Side-chain swaps in a minibinder against a pentapeptide repeat protein

The starting design was a helical minibinder of 65 residues, set against loops of a pentapeptide repeat-containing protein from Oscillatoriales. All structures and binding effects described here were predicted by computation, and none was measured.

Target sequence: MSRVSPNQDSRNNRVKPKKNSGSKKTMMDARELILRYADGERELSKGADLECANLAGVNLSGADLSGAWLFAANLAGANLSRVNLRGANLGLADLRGADLSYANLEGADLETANLEGASLCGCLLPSRRK

Starting binder: MSELERAKEITREIVEEFKRRGIKSFSLEYLAEVYMELKKEYPGIKREELEDVMVDLVRELKKLQ

Modelled complex:
């Protein structure tokens, strides 16, 4: 396995090309999520395995993504207002500038998420021991 | 050596490379690529275990800042 170079912190097009194909019958990837949302669906938690997904700038306001697997997902600038993310895994997620106003984040894993510039007005935050 | 221990060794090597080169910042895009490569290389590691490895990597890299 070649290692990803550590000397760039953004916009480095020398990272390895994507090789995944994530087409699974019971799994919903980012493309499927976006299409279903555009069709008016809001209950989008079933089968939402969105790890490492590119969802920057997408509008998912009001969606139910409870329990979604969003580990390492890019949600920078996304509209997540009023979203249900209860119990979601958002470790390593990029939420810079995201609108999380009135979102439900109870039980969500945000430990390593980047919330710089995110709007958190009125949201329900995860319980934290520290 | 198990796949998990090999993944941990790789992340320690990343931290040491950051220290050696004096790199003090990292992008989440870089970390996502590391995660995807480790998943590809070590498919036998449970998802939760590999996530813990990545969380530990982030904690160690933050200490360099």
């Amino acid at each position: 396995m070649s290692r990803v170079s550590p000397n760039q912190d953004s916009r480095n097009n020398r990272v390895k090309p994507k090789k995944n194909s994530g087409s699974k019958k019971t799994m919903m990837d980012a493309r499927e999520l976006i299409l279903r949302y555009a069709d008016g669906e809001r209950e989008l938690s079933k089968g939402a395995d969105l790890e490492c997904a590119n969802l920057a700038g997408v509008n998912l306001s009001g969606a139910d993504l409870s329990g979604a697997w969003l580990f390492a997902a890019n949600l920078a600038g996304a509209n997540l207002s009023r979203v249900n993310l209860r119990g979601a895994n958002l470790g390593l997620a990029d939420l810079r500038g995201a609108d999380l106003s009135y979102a439900n984040l109870e039980g969500a894993d945000l430990e390593t998420a980047n919330l710089e510039g995110a709007s958190l007005c009125g949201c329900l935050l995860p319980s934290r021991r520290k | 050596m198990s796949e998990l221990e090999r993944a941990k060794e790789i992340t320690r090597e990343i931290v040491e490379e950051f220290k050696r080169r004096g790199i003090k910042s990292f992008s989440l895009e870089y970390l996502a690529e590391v995660y995807m490569e480790l998943k590809k290389e070590y498919p036998g590691i449970k998802r939760e275990e590999l996530e813990d490895v990545m969380v530990d990597l982030v904690r160690e890299l933050k200490k360099l800042q």

From the binder's second helix, Leu28, Leu31, Tyr35 and Met36 lay against the target, while Glu29 and Lys39 formed salt bridges with target Arg96 and Glu51, respectively. From the third helix, Arg47 paired with target Asp49 and Glu51, and Arg59 with target Glu111. Between them, the binder's own Glu51 hydrogen-bonded to target Trp69 and Asn89, and Met54 and Val58 covered target Phe71, Leu92 and Thr112. Below, residues belong to the binder unless assigned to the target.

Step 1. With L28M, computed binding went up. Leu28 had rested against target Asp94 and Asn114, and methionine kept that footing while also reaching target Leu92. Its longer, flexible chain probably covered more nonpolar surface. This design became the baseline, the best so far and the parent of the next variant.

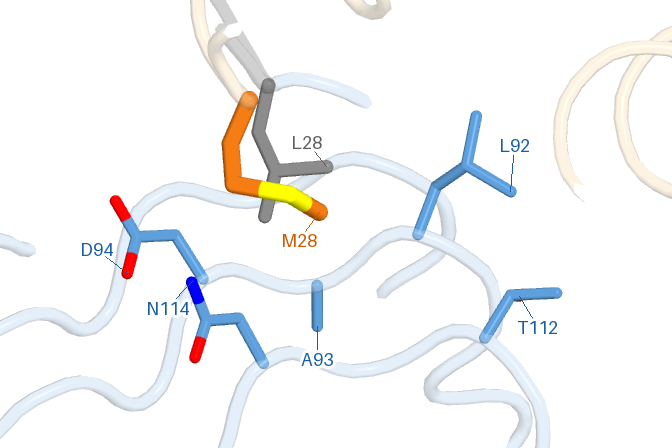
L28M near target Leu92, Asp94 and Asn114, with the old side chain gray, the new one orange and target residues blue. Dashes in these pictures mark polar contacts in a single prediction; only those that persist from model to model count as bonds in the text.

Step 2. The pair M36R and V58Y ranked higher and was carried forward. Arg36 lay against target Cys52 as methionine had, and Tyr58 took over valine's place on target Leu92 and Thr112. The binder shifted, and Glu29 no longer sat close to the like charge of target Asp94. A broader ring or reduced repulsion may have helped, but neither swap was tested alone.

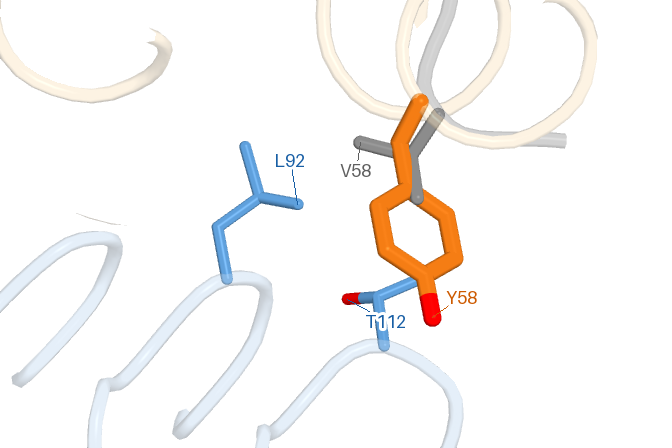
V58Y beside target Leu92 and Thr112.

Step 3. E33N and R59Y together were predicted to boost binding, and both entered the baseline. Position 33 had no lasting contact with the target in either form. Tyr59 exchanged arginine's salt bridge to target Glu111 for a hydrogen bond and settled against target Glu111 and Thr112. Adding packing while keeping a polar link plausibly helped, although an indirect effect of Asn33 remained possible.

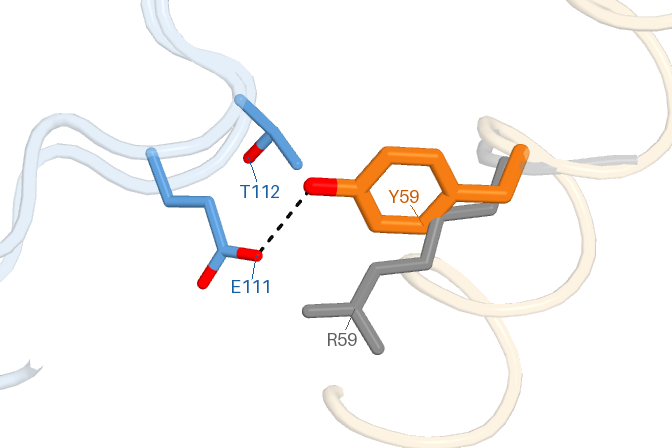
R59Y with target Glu111 and Thr112.

Step 4. Combining R47M with E51Q gave a far poorer predicted binder. Met47 still leaned on target Trp69 but could not form arginine's salt bridges to target Asp49 and Glu51. Gln51 held on to target Phe71 and Asn89 but lost target Trp69, and the binder moved. Removing a positive charge from this acidic patch was a likely cost, though not separable from the change at position 51.

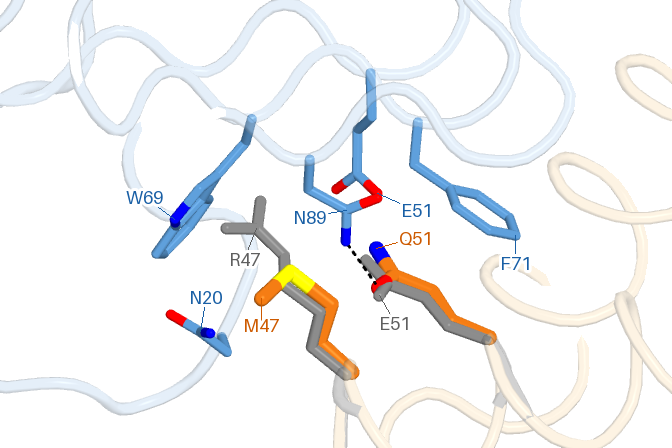
E51Q and R47M near target Glu51, Trp69, Phe71 and Asn89, with the old binder laid onto the new pose.

Step 5. Computed binding went down sharply with A32M, R36K and R47H. Met32 pressed on target Cys52 and Ala72, which alanine had only grazed. Lys36 stayed against target Cys52 but lacked the hydrogen bond that Arg36 by now made to its backbone. His47 formed no salt bridges and merely brushed target Glu51 and Trp69. The lost polar links, crowding at position 32, or both could have been responsible.

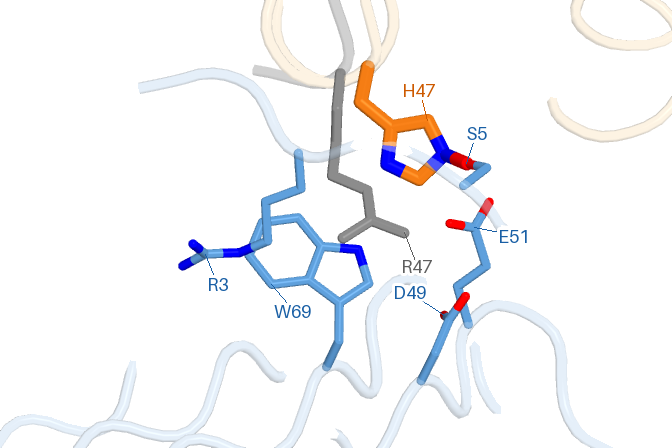
R47H near target Asp49, Glu51 and Trp69.

Step 6. A32G with Y58F ranked lower than the baseline. Gly32 remained at the fringe of target Cys52 and Ala72, and Phe58 covered target Leu92 and Thr112 as tyrosine had, so the contacts did not explain the decline. Glycine's tendency to loosen a helix and the loss of the tyrosine hydroxyl were both candidates.

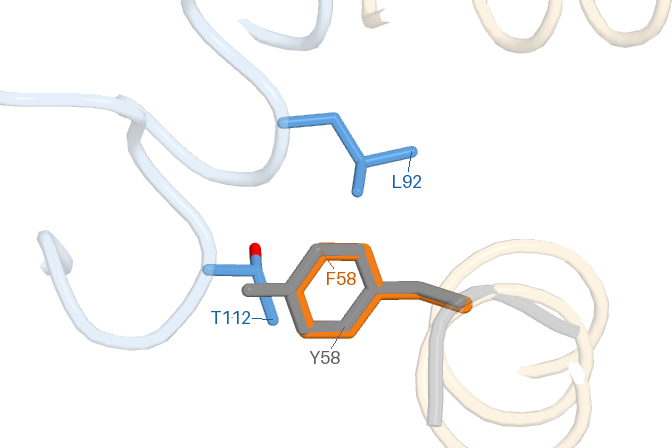
Y58F beside target Leu92 and Thr112.

Step 7. Y35K, R36F and V55Y were together predicted to diminish binding greatly. In the baseline, Tyr35 hydrogen-bonded to target Glu51 and also lay against target Cys52 and Phe71, Arg36 bonded to the backbone of target Cys52, and Val55 skimmed target Phe71 and Thr112. The variant could not be placed reliably, so its contacts were unknown and no single swap could be blamed.

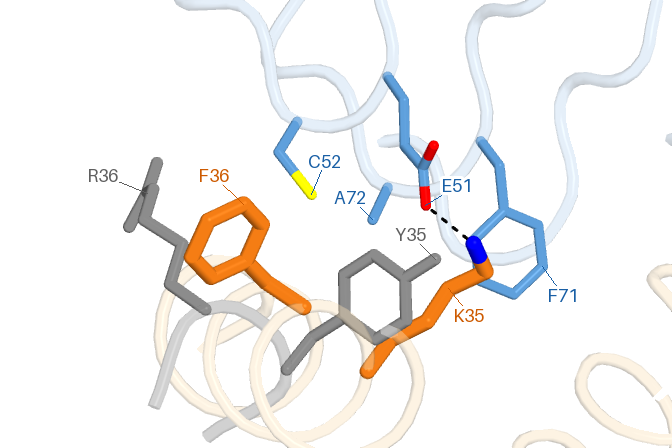
Y35K and R36F with target Glu51, Cys52, Phe71 and Ala72.

Step 8. The single swap L31F made a poorer predicted binder. Leu31 only brushed target Leu92 in this baseline, and phenylalanine did no more, while Met54 lost its packing against that same residue. The larger ring may have disturbed its neighbors without gaining anything itself.

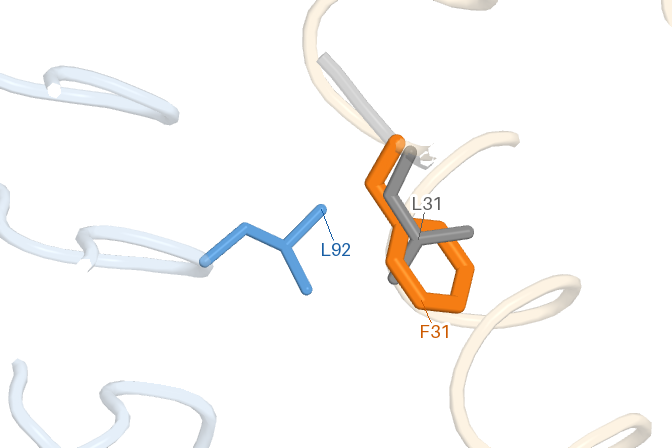
L31F next to target Leu92.

Step 9. S27T left computed binding essentially unchanged. Neither serine nor threonine engaged the target consistently from this loop position, which fitted the neutral outcome, although the binder's placement shifted. Ser27 was retained.

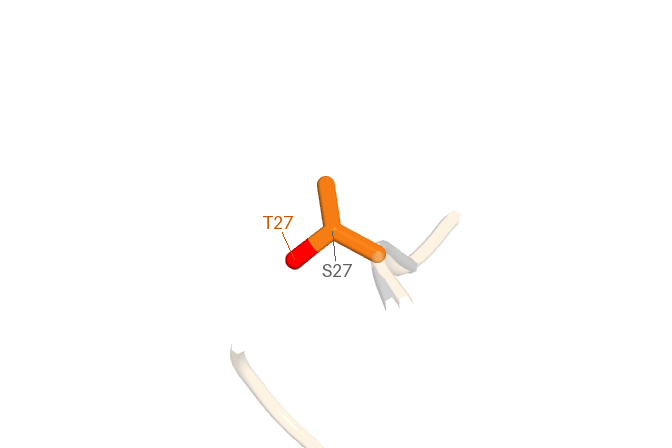
S27T, with no target residue near enough to be drawn.

Step 10. E51F on its own ranked far lower. Phenylalanine lay against target Trp69 and Phe71, as the binder's glutamate had, but offered no hydrogen bonds to target Trp69 and Asn89. Despite its aromatic lining, this site appeared to suit a side chain with polar atoms.

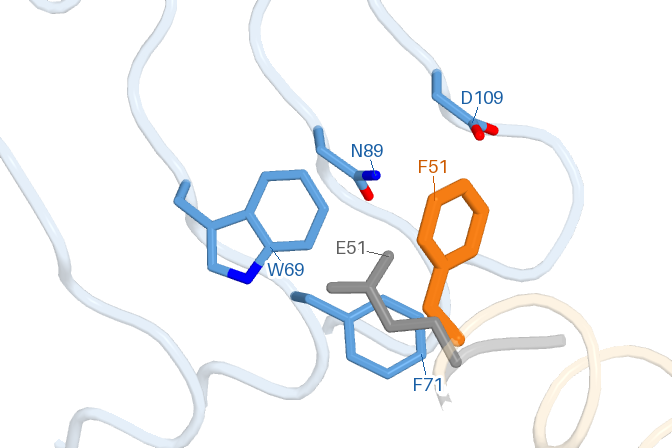
E51F among target Trp69, Phe71, Asn89 and Asp109.

Step 11. When L31I, E51Q and Y59F were combined, computed binding went down. Ile31 made firmer contact with target Leu92, but Met54 lost its hold there. Gln51 preserved the packing and the hydrogen bond to target Asn89, though not the bond to target Trp69. Phe59 stayed on target Glu111 and Thr112 without tyrosine's hydrogen bond. These conservative swaps may have added up to a loss, but their shares were unresolved.

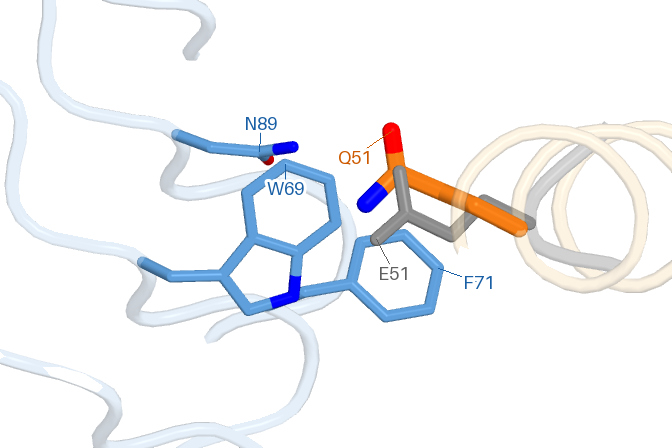
E51Q with target Trp69, Phe71 and Asn89.

Step 12. A32K alone was predicted to diminish binding severely. Alanine had sat just within reach of target Cys52 and Ala72. Lysine packed against the cysteine, left the alanine and came with a shift of the whole binder. The gap was probably too tight or too nonpolar for a long, charged side chain.

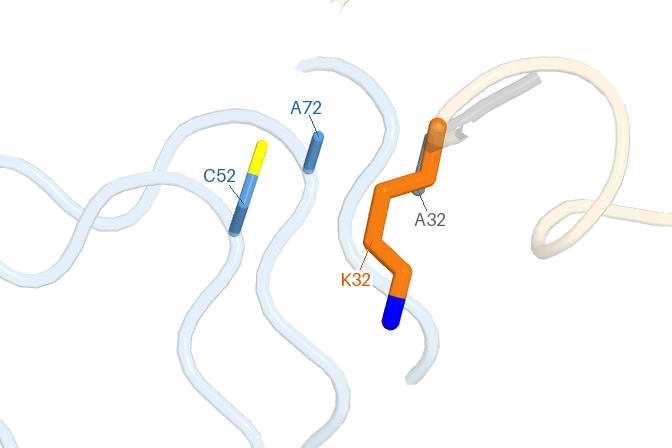
A32K beside target Cys52 and Ala72.

Step 13. K39E with Y59Q produced a much poorer predicted binder. No dependable model of the complex emerged, leaving only the old contacts as a guide. Lys39 had formed a salt bridge with target Glu51, so reversing its charge plausibly turned attraction into repulsion. The tyrosine ring that had covered target Glu111 and Thr112 was removed at the same time.

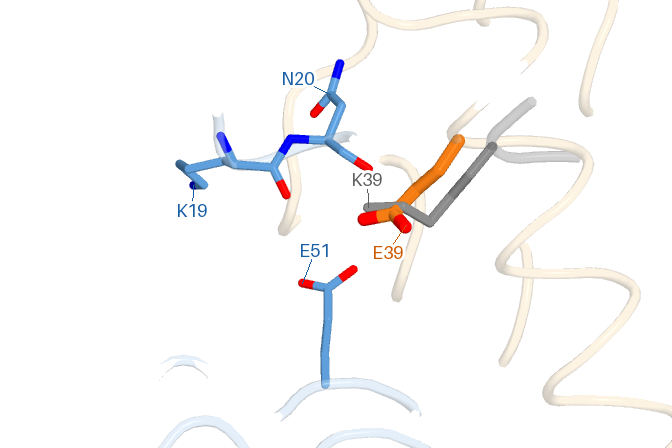
K39E near target Lys19, Asn20 and Glu51.

Step 14. With E51L, computed binding went down steeply. Leucine maintained contact with target Trp69 and Phe71, but the hydrogen bonds to target Trp69 and Asn89 disappeared and the binder changed position. As in step 10, purely nonpolar packing seemed a poor substitute for glutamate.

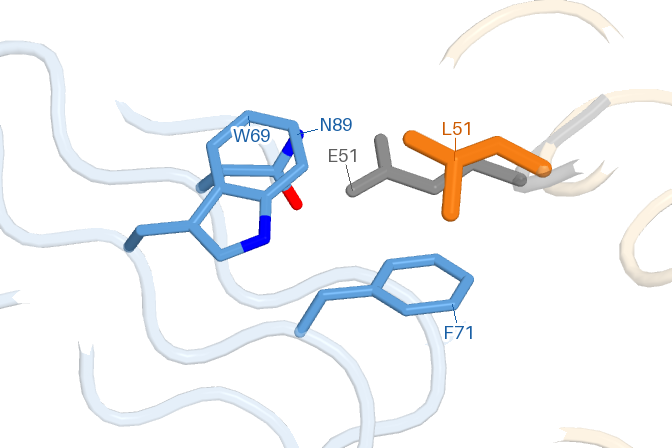
E51L with target Trp69, Phe71 and Asn89.

Step 15. The combination of R36N, R47M and Y59S ranked far lower. It replaced the side chains that had bonded to the target at the Cys52 backbone, at Asp49 and Glu51, and at Glu111. The variant's placement was too uncertain to reveal new contacts, but losing anchors on both helices at once was a reasonable explanation.

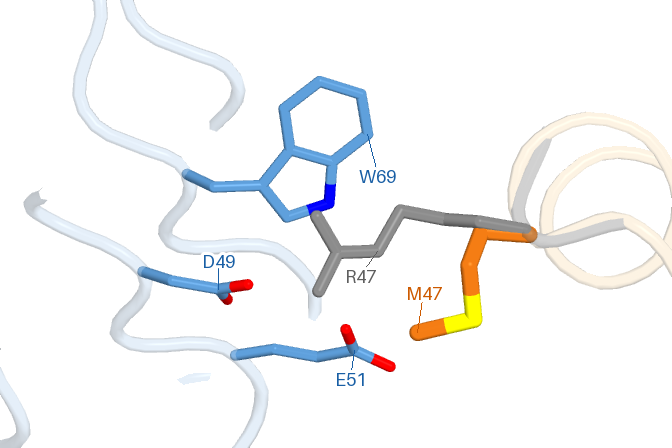
R47M near target Asp49, Glu51 and Trp69, with the variant laid onto the earlier design's pose.

Step 16. E29G, Y35V and E51H together yielded a better predicted binder, which became the baseline. Position 29 had no persistent target contact just before or after the swap. Val35 stayed against target Glu51 and Cys52 but gave up tyrosine's hydrogen bond and its contact with target Phe71. His51 lay on target Trp69 and Phe71 without glutamate's hydrogen bonds. Elsewhere, Leu31 regained its packing on target Leu92, and Arg47 lost its salt bridge to target Glu51. These changes, mostly losses, did not readily explain the gain. Histidine, being polar as well as aromatic, may have suited the site better than phenylalanine or leucine, but its effect was not isolated.

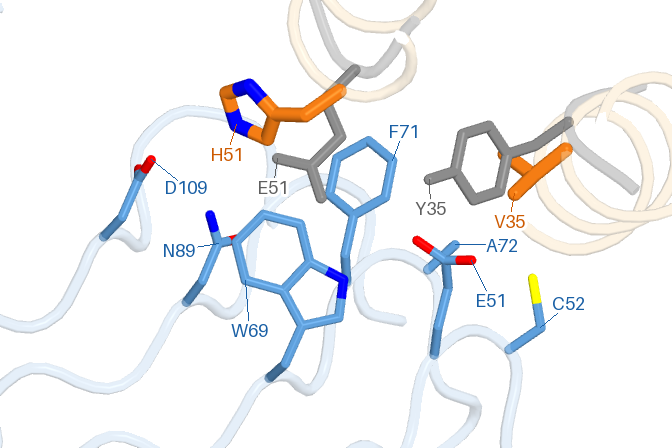
E51H and Y35V with target Glu51, Cys52, Trp69, Phe71 and Asn89.

Step 17. M28F paired with L31I was predicted to diminish binding greatly. Phe28 kept methionine's partners and added target Ala93, while Ile31 remained on target Leu92. Met54, however, lost its packing on target Leu92, as it had whenever Leu31 was replaced. The rigid ring or the differently branched isoleucine may have upset the fit around that residue.

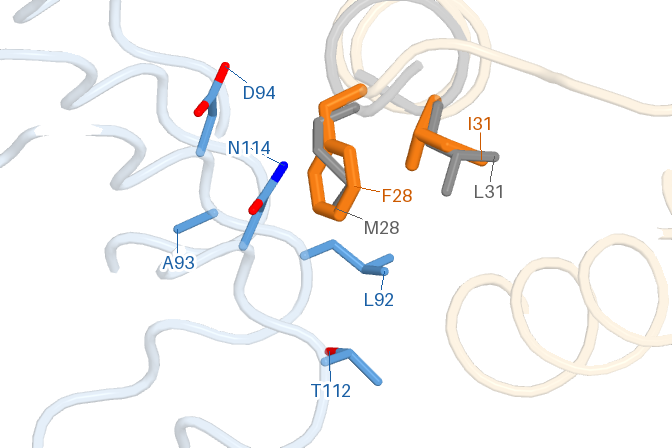
M28F and L31I near target Leu92, Ala93, Asp94 and Asn114.

The best design was the baseline from step 16, carrying L28M, E29G, E33N, Y35V, M36R, E51H, V58Y and R59Y. It ranked far higher than the starting design, and its interface was predicted with confidence.

Final binder: MSELERAKEITREIVEEFKRRGIKSFSMGYLANVVRELKKEYPGIKREELHDVMVDLYYELKKLQ

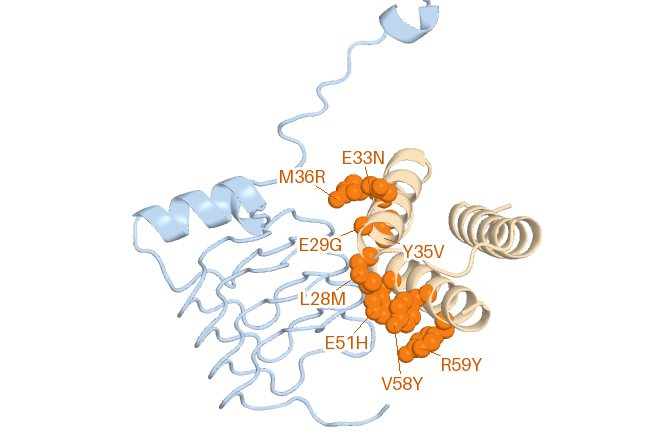
The whole final complex, with the target pale blue, the binder pale orange and side chains that differ from the start as orange spheres.

Overall, the predictions favored a closely fitted, largely nonpolar cluster around target Leu92, made of Met28, Leu31, Met54 and Tyr58. They favored positive charge at Lys39 and Arg47, facing target Glu51 and Asp49, although the evidence came from combined swaps. The preferred design also joined packing with hydrogen bonding through Arg36 at target Cys52 and Tyr59 at target Glu111. Position 35 covered target Glu51 and Cys52, with valine sufficing in the final setting. Against target Trp69 and Phe71, position 51 fared best with a polar side chain that could also pack: glutamate, or histidine in the company of Gly29 and Val35.

The predictions argued most directly against leucine or phenylalanine at position 51, lysine in place of the small Ala32, and phenylalanine at position 31. They also disfavored every variant that removed the positive charge at position 39 or 47, or that drew Met54 away from target Leu92.